Fitting a helical minibinder to the aromatic loops of a bacterial PH domain

How does a helical binder cover a patch of bulky aromatic side chains while also satisfying the positive charges beside it? That was the problem posed by this site on a bacterial Pleckstrin homology domain-containing protein from Actinomycetota. The surface was mostly loops, with tryptophan, tyrosine and proline alongside an arginine and a lysine. All structures and binding changes described here were predicted, not measured.

Target sequence: MGDLYRDAWITCTDDGIVIRWYYPWGSRKIPYAAIRSARRVRLTPLHGRGRVWGTANPRYWASLDPGRPGKDAALILDVGKPVHPFLTPQDVSAVERIIRERAGLPEVSGAEPEVGPII

Starting binder, 93 residues: SSLKDELKNALRSVEARPSMSELQLNIYITALINGVDDTDEPNKVLAASLKAAAKDLMREHRSHVKAGGLSKGKRAEIRQKLMDILQYYIDRL

Structure prediction before any mutation:
């Protein structure tokens, strides 16, 4: 079986999501079973778009994405910990769908996503 | 992966970079505080102590940035303290 999704930084496998260069020393693997929620947020220059890696906000950690300044949306995960991974997949809708299906998360309404946090 | 394994990976990564920028130091230290997953670590006191040591190092790093930036010598000093922290916890986890 191949991967369910792959881009430059993010791969969705059968068992979980692999985030390349999440740490400065390597990737992070998050099993779908660990994911408590996923929410799509809108990016602006003040709300995540300028954060290529890491964080100034202790509630979030942005994975490495040099392309984030050109992106409009992010996916924020609650993995049962105070610090929430902040991800910008090339196809946010595809990754969100995979996570919701594999982690057993409820569907969300078609309401427009809120602006993301300052990170 | 275990907390020990992540710290070993971090140490190897820092060792491969004999000169680190202010931004690189920030990312590594912040990753120890906020990035690393210690949920499965059975020694909770030791894991918490690692985060406290990383927070202390971050305070030192930020105090020098506020005072006008990091000289090459100060960056090397902070890099060495980062490696010392990593080695200390690798040895005990």
């Amino acid at each position: 079986m191949g991967d369910l999704y792959r881009d430059a930084w993010i791969t969705c496998t059968d068992d979980g999501i692999v985030i390349r260069w999440y740490y400065p020393w390597g990737s992070r693997k998050i099993p779908y079973a660990a994911i408590r929620s996923a929410r799509r947020v809108r990016l602006t220059p003040l709300h995540g778009r300028g954060r290529v890696w890491g964080t100034a906000n202790p509630r979030y950690w942005a994975s490495l994405d040099p392309g984030r300044p050109g992106k409009d949306a992010a996916l924020i995960l609650d993995v049962g910990k105070p610090v929430h991974p902040f991800l910008t997949p090339q196809d946010v809708s595809a990754v969100e769908r995979i996570i919701r299906e594999r982690a057993g998360l409820p569907e969300v309404s078609g309401a427009e996503p809120e602006v993301g946090p300052i990170i | 992966s275990s907390l020990k394994d992540e710290l070993k990976n971090a140490l190897r990564s820092v060792e491969a970079r004999p000169s680190m920028s202010e931004l690189q130091l920030n990312i590594y230290i912040t990753a120890l505080i906020n990035g690393v997953d210690d949920t499965d670590e059975p020694n909770k006191v030791l894991a918490a102590s690692l985060k406290a040591a990383a927070k202390d190092l971050m305070r030192e790093h930020r105090s020098h940035v506020k005072a006008g930036g990091l000289s090459k010598g100060k960056r090397a000093e902070i890099r060495q303290k980062l490696m010392d922290i990593l080695q200390y916890y690798i040895d005990r986890l």

At the start, binder helix 1 met target W25 through E6, N9, A10 and S13. On helix 2, I27, Y28, T30 and A31 covered the patch formed by target P24, W25 and W61, while binder D37 formed salt bridges with target R28 and K81. Each mutant was built on the best binder so far, called the reference, and compared with it.

1. According to the structural model, S13->W sharply decreased binding. The small serine on helix 1 had rested against target W25, and with tryptophan there the binder could not be placed reliably. Crowding was a plausible cause, but there was no dependable structure to confirm it. The starting design remained the reference.

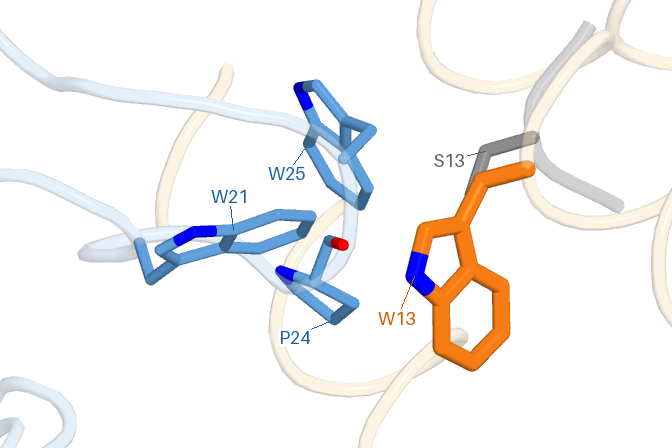
S13->W near target W21, P24 and W25, with the old side chain in gray, the new one in orange and target residues in blue. Here and below, any dashes link polar atoms that lie close in one sampled model; a bond that most other predictions lack is treated as absent in the text.

2. Introduced into this binder, E6->L was a large predicted improvement. This helix 1 position traded a hydrogen bond to target W25 for nonpolar contact with its ring. Farther away, binder D38 gained a hydrogen bond to target Y23 and contact with R28, and binder D37 left its salt bridge with target K81 to lie against P82. Binder G35 and V36 lost their interactions with target Y23 and W25, respectively. The gain may have owed as much to this rearrangement as to the leucine itself. The mutant became the reference.

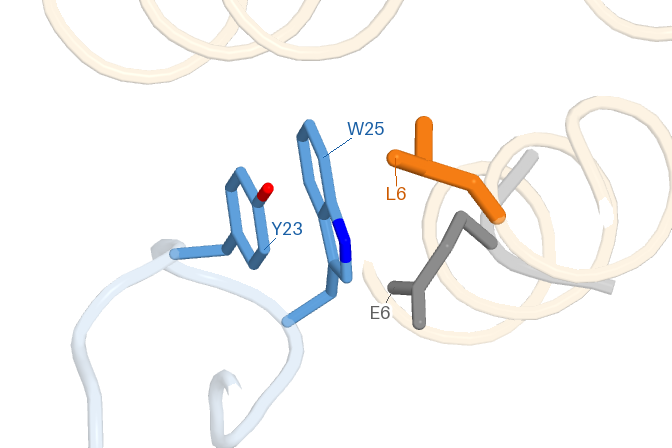
E6->L beside target Y23 and W25.

3. Against the reference, I27->V lost on predicted binding. Isoleucine on helix 2 had spanned target P24 and W61, whereas valine, one carbon smaller, reached only P24. The extra reach to the tryptophan probably mattered, and I27 stayed.

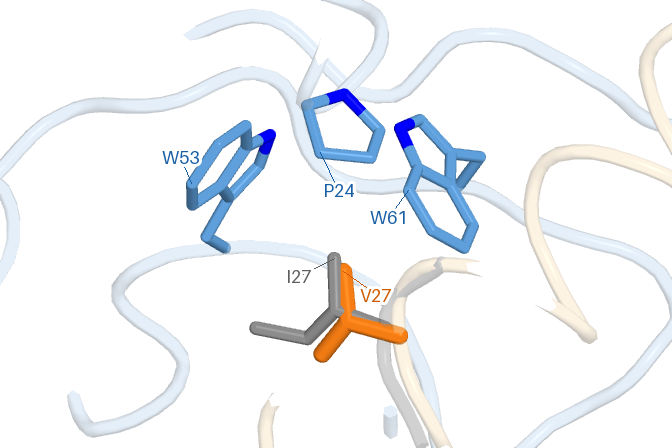
I27->V with target P24, W53 and W61.

4. The prediction for D38->Q flagged a possible large affinity loss. Aspartate on helix 2 had formed a hydrogen bond to target Y23 and a salt bridge with R28. Glutamine instead hydrogen-bonded to target Y22 and R28 and also touched V83. Elsewhere, binder L6 and N34 picked up target Y23 and W61, respectively, while binder I27 lost target P24. The new contacts apparently could not replace the charge pair and the bond to Y23, and the mutation was dropped.

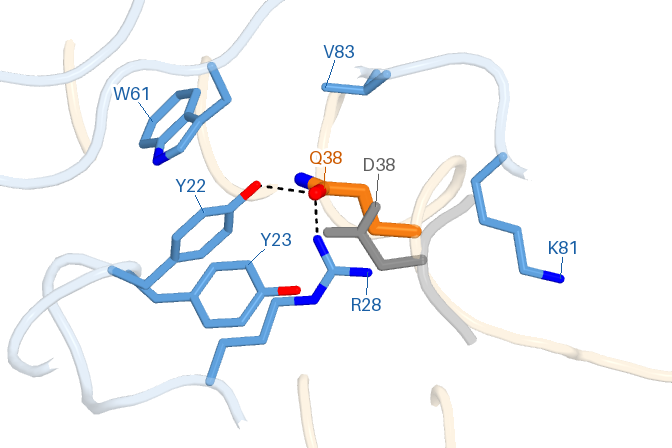
D38->Q among target Y22, Y23, R28, W61, K81 and V83.

5. Next came D38->E/D40->Q, and modelled binding was diminished. Glutamate preserved the interactions of position 38 with target Y23 and R28. In the adjoining binder loop, however, D40 had formed a salt bridge with target K81, which glutamine only grazed. Binder D37 also exchanged contact with target P82 for a backbone hydrogen bond to K81. The lost charge pair was the likelier cause, though neither mutation was tested alone. Neither was kept.

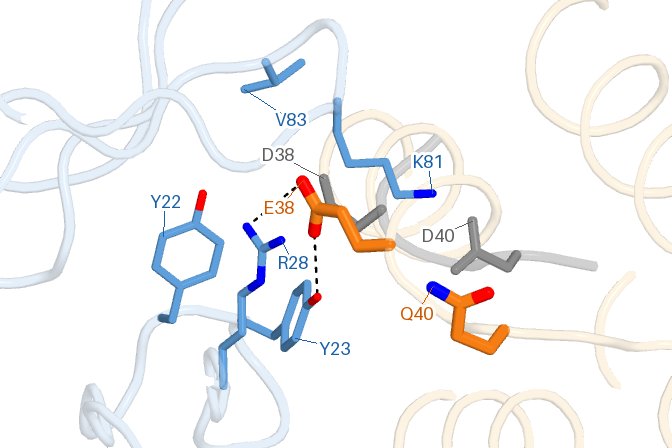
D38->E/D40->Q with target Y22, Y23, R28, K81 and V83.

6. In the structural model, S13->I greatly decreased binding. Isoleucine still lay against target W25, as serine had, but binder I27 came away from target W61. A branched side chain on helix 1 may have shifted how helix 2 sat on the target. Serine was retained.

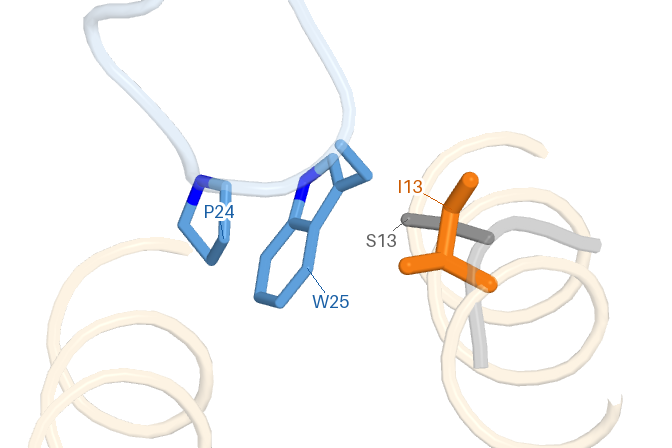
S13->I next to target P24 and W25.

7. Placed in this binder, D37->E was roughly neutral for predicted binding. Aspartate on helix 2 had rested on target P82, while glutamate only brushed K81 and P82. Binder I27 again lost target W61, so losing that contact did not always carry a penalty. The contacts did not explain the tie, and the reference stood.

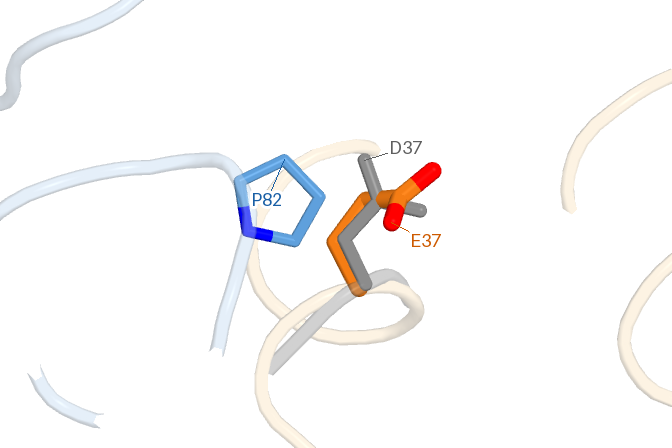
D37->E beside target P82.

8. Compared with the reference, G35->L/K66->R won on computed binding. Glycine on helix 2 had hardly reached target Y23, whereas leucine lay against both Y23 and W25, although binder L6 and N9 lost their packing against W25. Position 66, on helix 3, made no lasting target contact before or after. Burying leucine against the aromatic rings was the natural explanation, but the pair was never separated. Both mutations were carried forward.

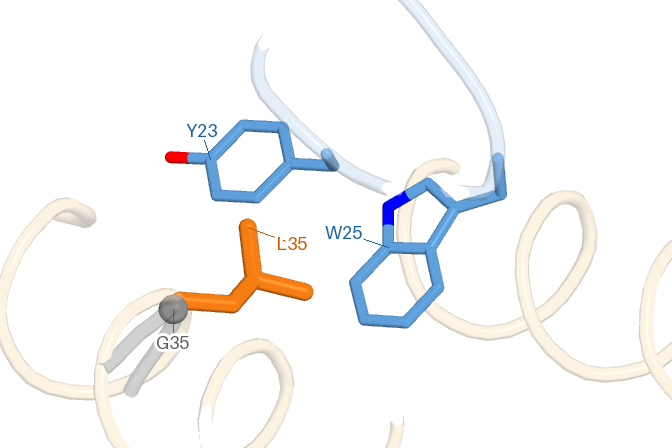
G35->L with target Y23 and W25.

9. For A10->M, the model flagged a possible severe loss of affinity. Alanine on helix 1 had sat directly against target W25, and methionine left no trustworthy bound arrangement. There was probably room for little more than a methyl group, and A10 stayed.

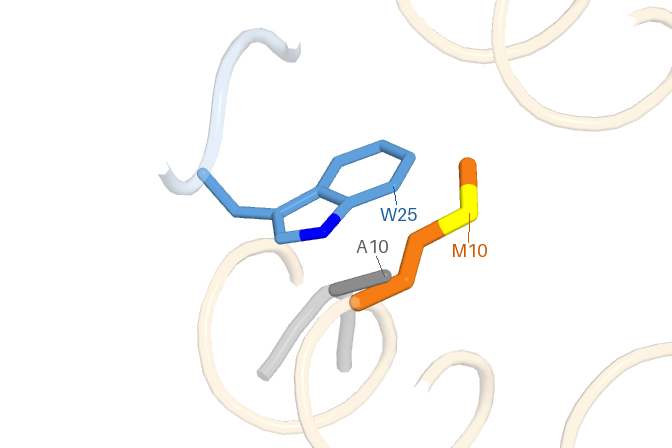
A10->M beside target W25.

10. When A10->L/T30->F was examined, predicted binding was greatly diminished. Binder A10 had touched target W25, and T30 on helix 2 had touched target W61. With both enlarged, the model found no convincing way to dock the binder. The previous mutant suggested that bulk at position 10 could be enough to do this, so the effect of F30 remained unknown. Both were discarded.

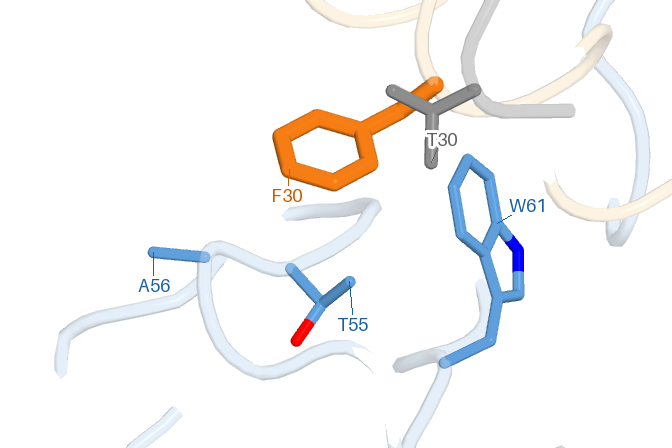
T30->F near target T55, A56 and W61.

11. According to the model, K8->E/L35->N strongly decreased binding. Position 8 on helix 1 had no steady contact in either form. Asparagine at 35 kept target Y23 but lost W25. Binder D37 also left target P82, and binder D38 lost its hydrogen bond to target Y23 and its packing against R28. New contacts from binder L6, I27 and Y28 to target W25, W53 and P24, respectively, did not compensate. This suggested a need for a nonpolar residue at 35, though the charge reversal at 8 could have contributed. The reference was unchanged.

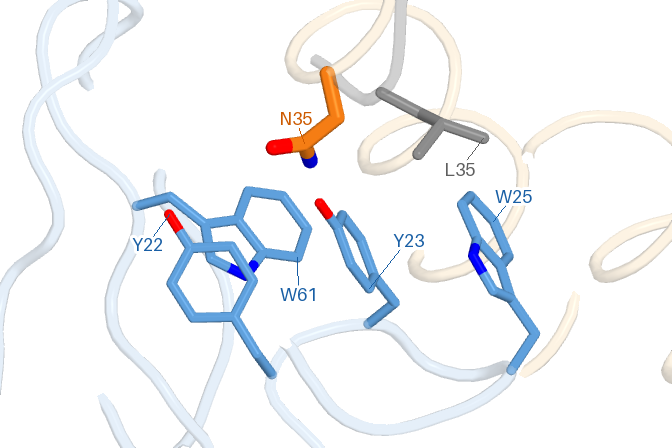
L35->N among target Y22, Y23, W25 and W61.

12. Introduced at this stage, the reversion L6->E was an improvement for predicted binding. Since the arrival of G35->L/K66->R, L6 had only skimmed target W25. Glutamate restored the hydrogen bond to that tryptophan, and binder N9 regained contact with it too. Read alongside mutant 2, this suggested that once L35 covered the ring, position 6 was more useful as a hydrogen-bond acceptor. This mutant became the reference.

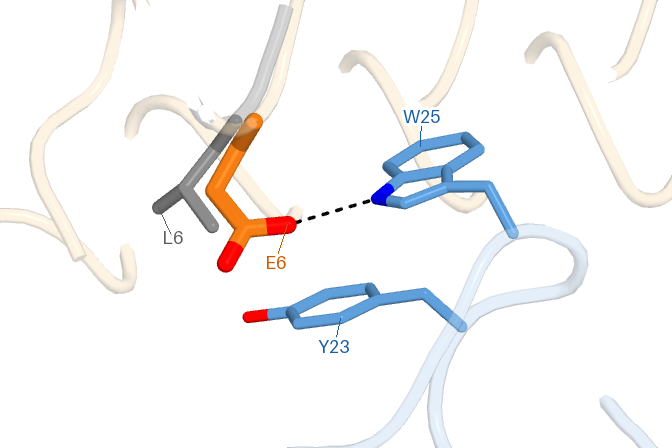
L6->E beside target Y23 and W25.

13. Against the reference, S13->W/D37->L roughly tied on predicted binding. Where serine had touched only target W25, tryptophan lay against P24 and W25 and hydrogen-bonded to the P24 backbone. Position 37 moved from target P82 to V83, and binder I27 lost target P24. Unlike in mutant 1, tryptophan was accommodated, so position 13 had no simple size limit. Either L37 or the mutations already carried forward could have made the difference. The pair was not kept.

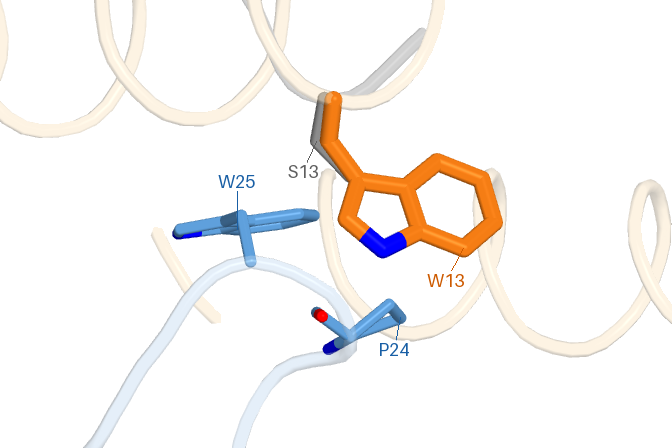
S13->W with target P24 and W25.

14. The computed flag on A31->Y was a possible large affinity loss. Alanine on helix 2 had nestled among target P24, W25 and W61. Tyrosine kept those contacts, reached target Y23 and hydrogen-bonded to W61, but binder N34 and D37 came away from target V83 and P82. The ring may have acted as a wedge, lifting the later part of the helix. Alanine stayed.

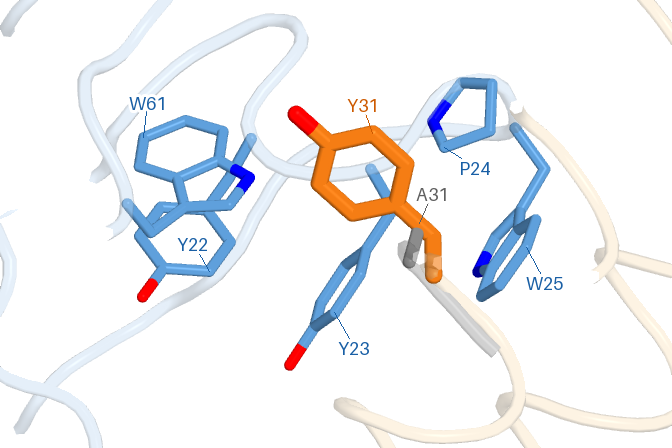
A31->Y among target Y22, Y23, P24, W25 and W61.

15. Y28->F was examined next, and modelled binding was essentially unaffected. Either ring at this helix 2 position lay against target P24 and W25, which suggested that the hydroxyl contributed little. The reference kept its tyrosine.

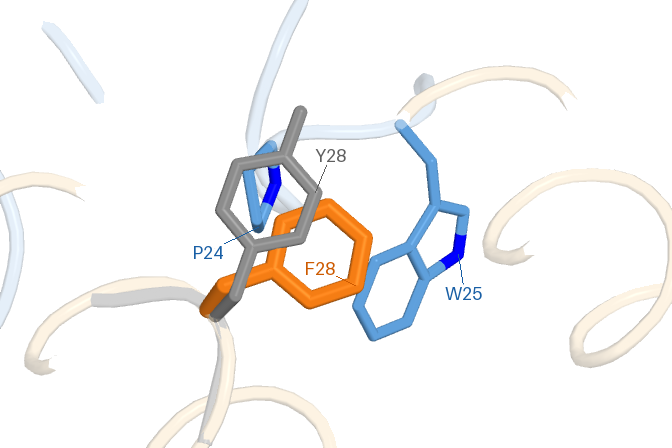
Y28->F next to target P24 and W25.

16. In the structural model, Y28->F/D38->G decreased binding by a wide margin. F28 held the same contacts as tyrosine, but glycine gave up the salt bridge with target R28 and the hydrogen bond to Y23, scarcely reaching R28 or K81. Binder I27, N34 and D37 gained contacts with target W53, W61 and V83, respectively, without making up the loss. Because Y28->F alone had been neutral, D38->G was the probable cause, through lost polar interactions and perhaps a less stable helix. Neither mutation was kept.

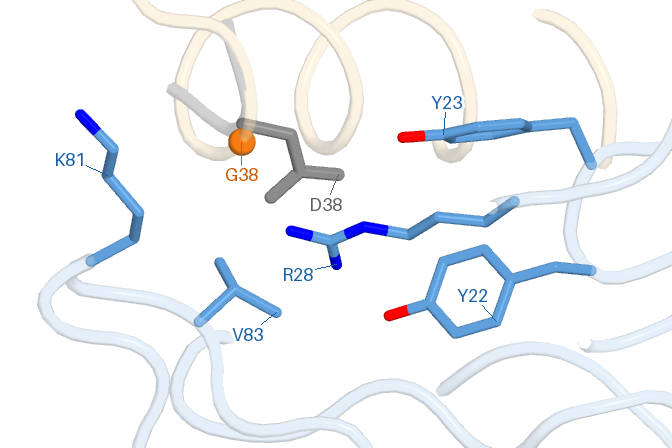
D38->G with target Y22, Y23, R28, K81 and V83.

The best design overall was mutant 12. With position 6 back to glutamate, it differed from the start only by G35->L/K66->R, yet it was predicted to bind far better, and its interface was modelled with confidence.

Final binder: SSLKDELKNALRSVEARPSMSELQLNIYITALINLVDDTDEPNKVLAASLKAAAKDLMREHRSHVRAGGLSKGKRAEIRQKLMDILQYYIDRL

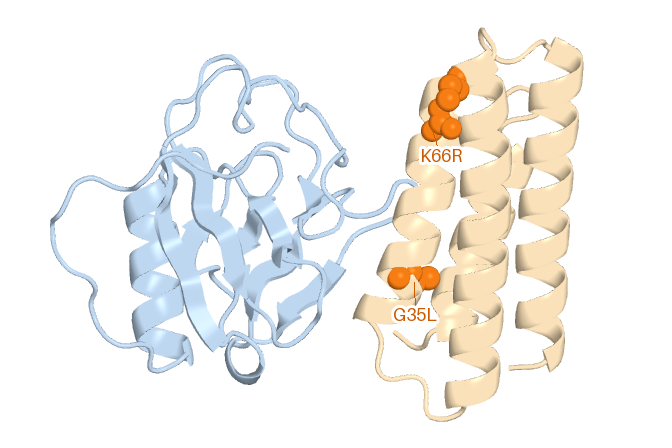
The whole final complex, with the target in pale blue, the binder in pale orange and the side chains that differ from the start as orange spheres.

Taken together, the predictions favored a close nonpolar fit around target Y23, P24, W25 and W61. On the binder, that meant small alanines at 10 and 31, the reach of isoleucine at 27, an aromatic ring at 28 and, most likely, leucine at 35. With L35 present, a hydrogen-bonding glutamate was preferred at 6. Serine was the dependable choice at 13, where bulk was tolerated in only one setting.

Beside that patch, the predictions favored acidic side chains: binder D38 for target R28 and Y23, and probably binder D40 for target K81, while position 37 was more forgiving. The changes to avoid were enlarging the alanines, shortening I27, removing the charge at 38 and, on less direct evidence, neutralizing 40 or making 35 polar. Extra contacts elsewhere did not make up for such changes in predicted binding.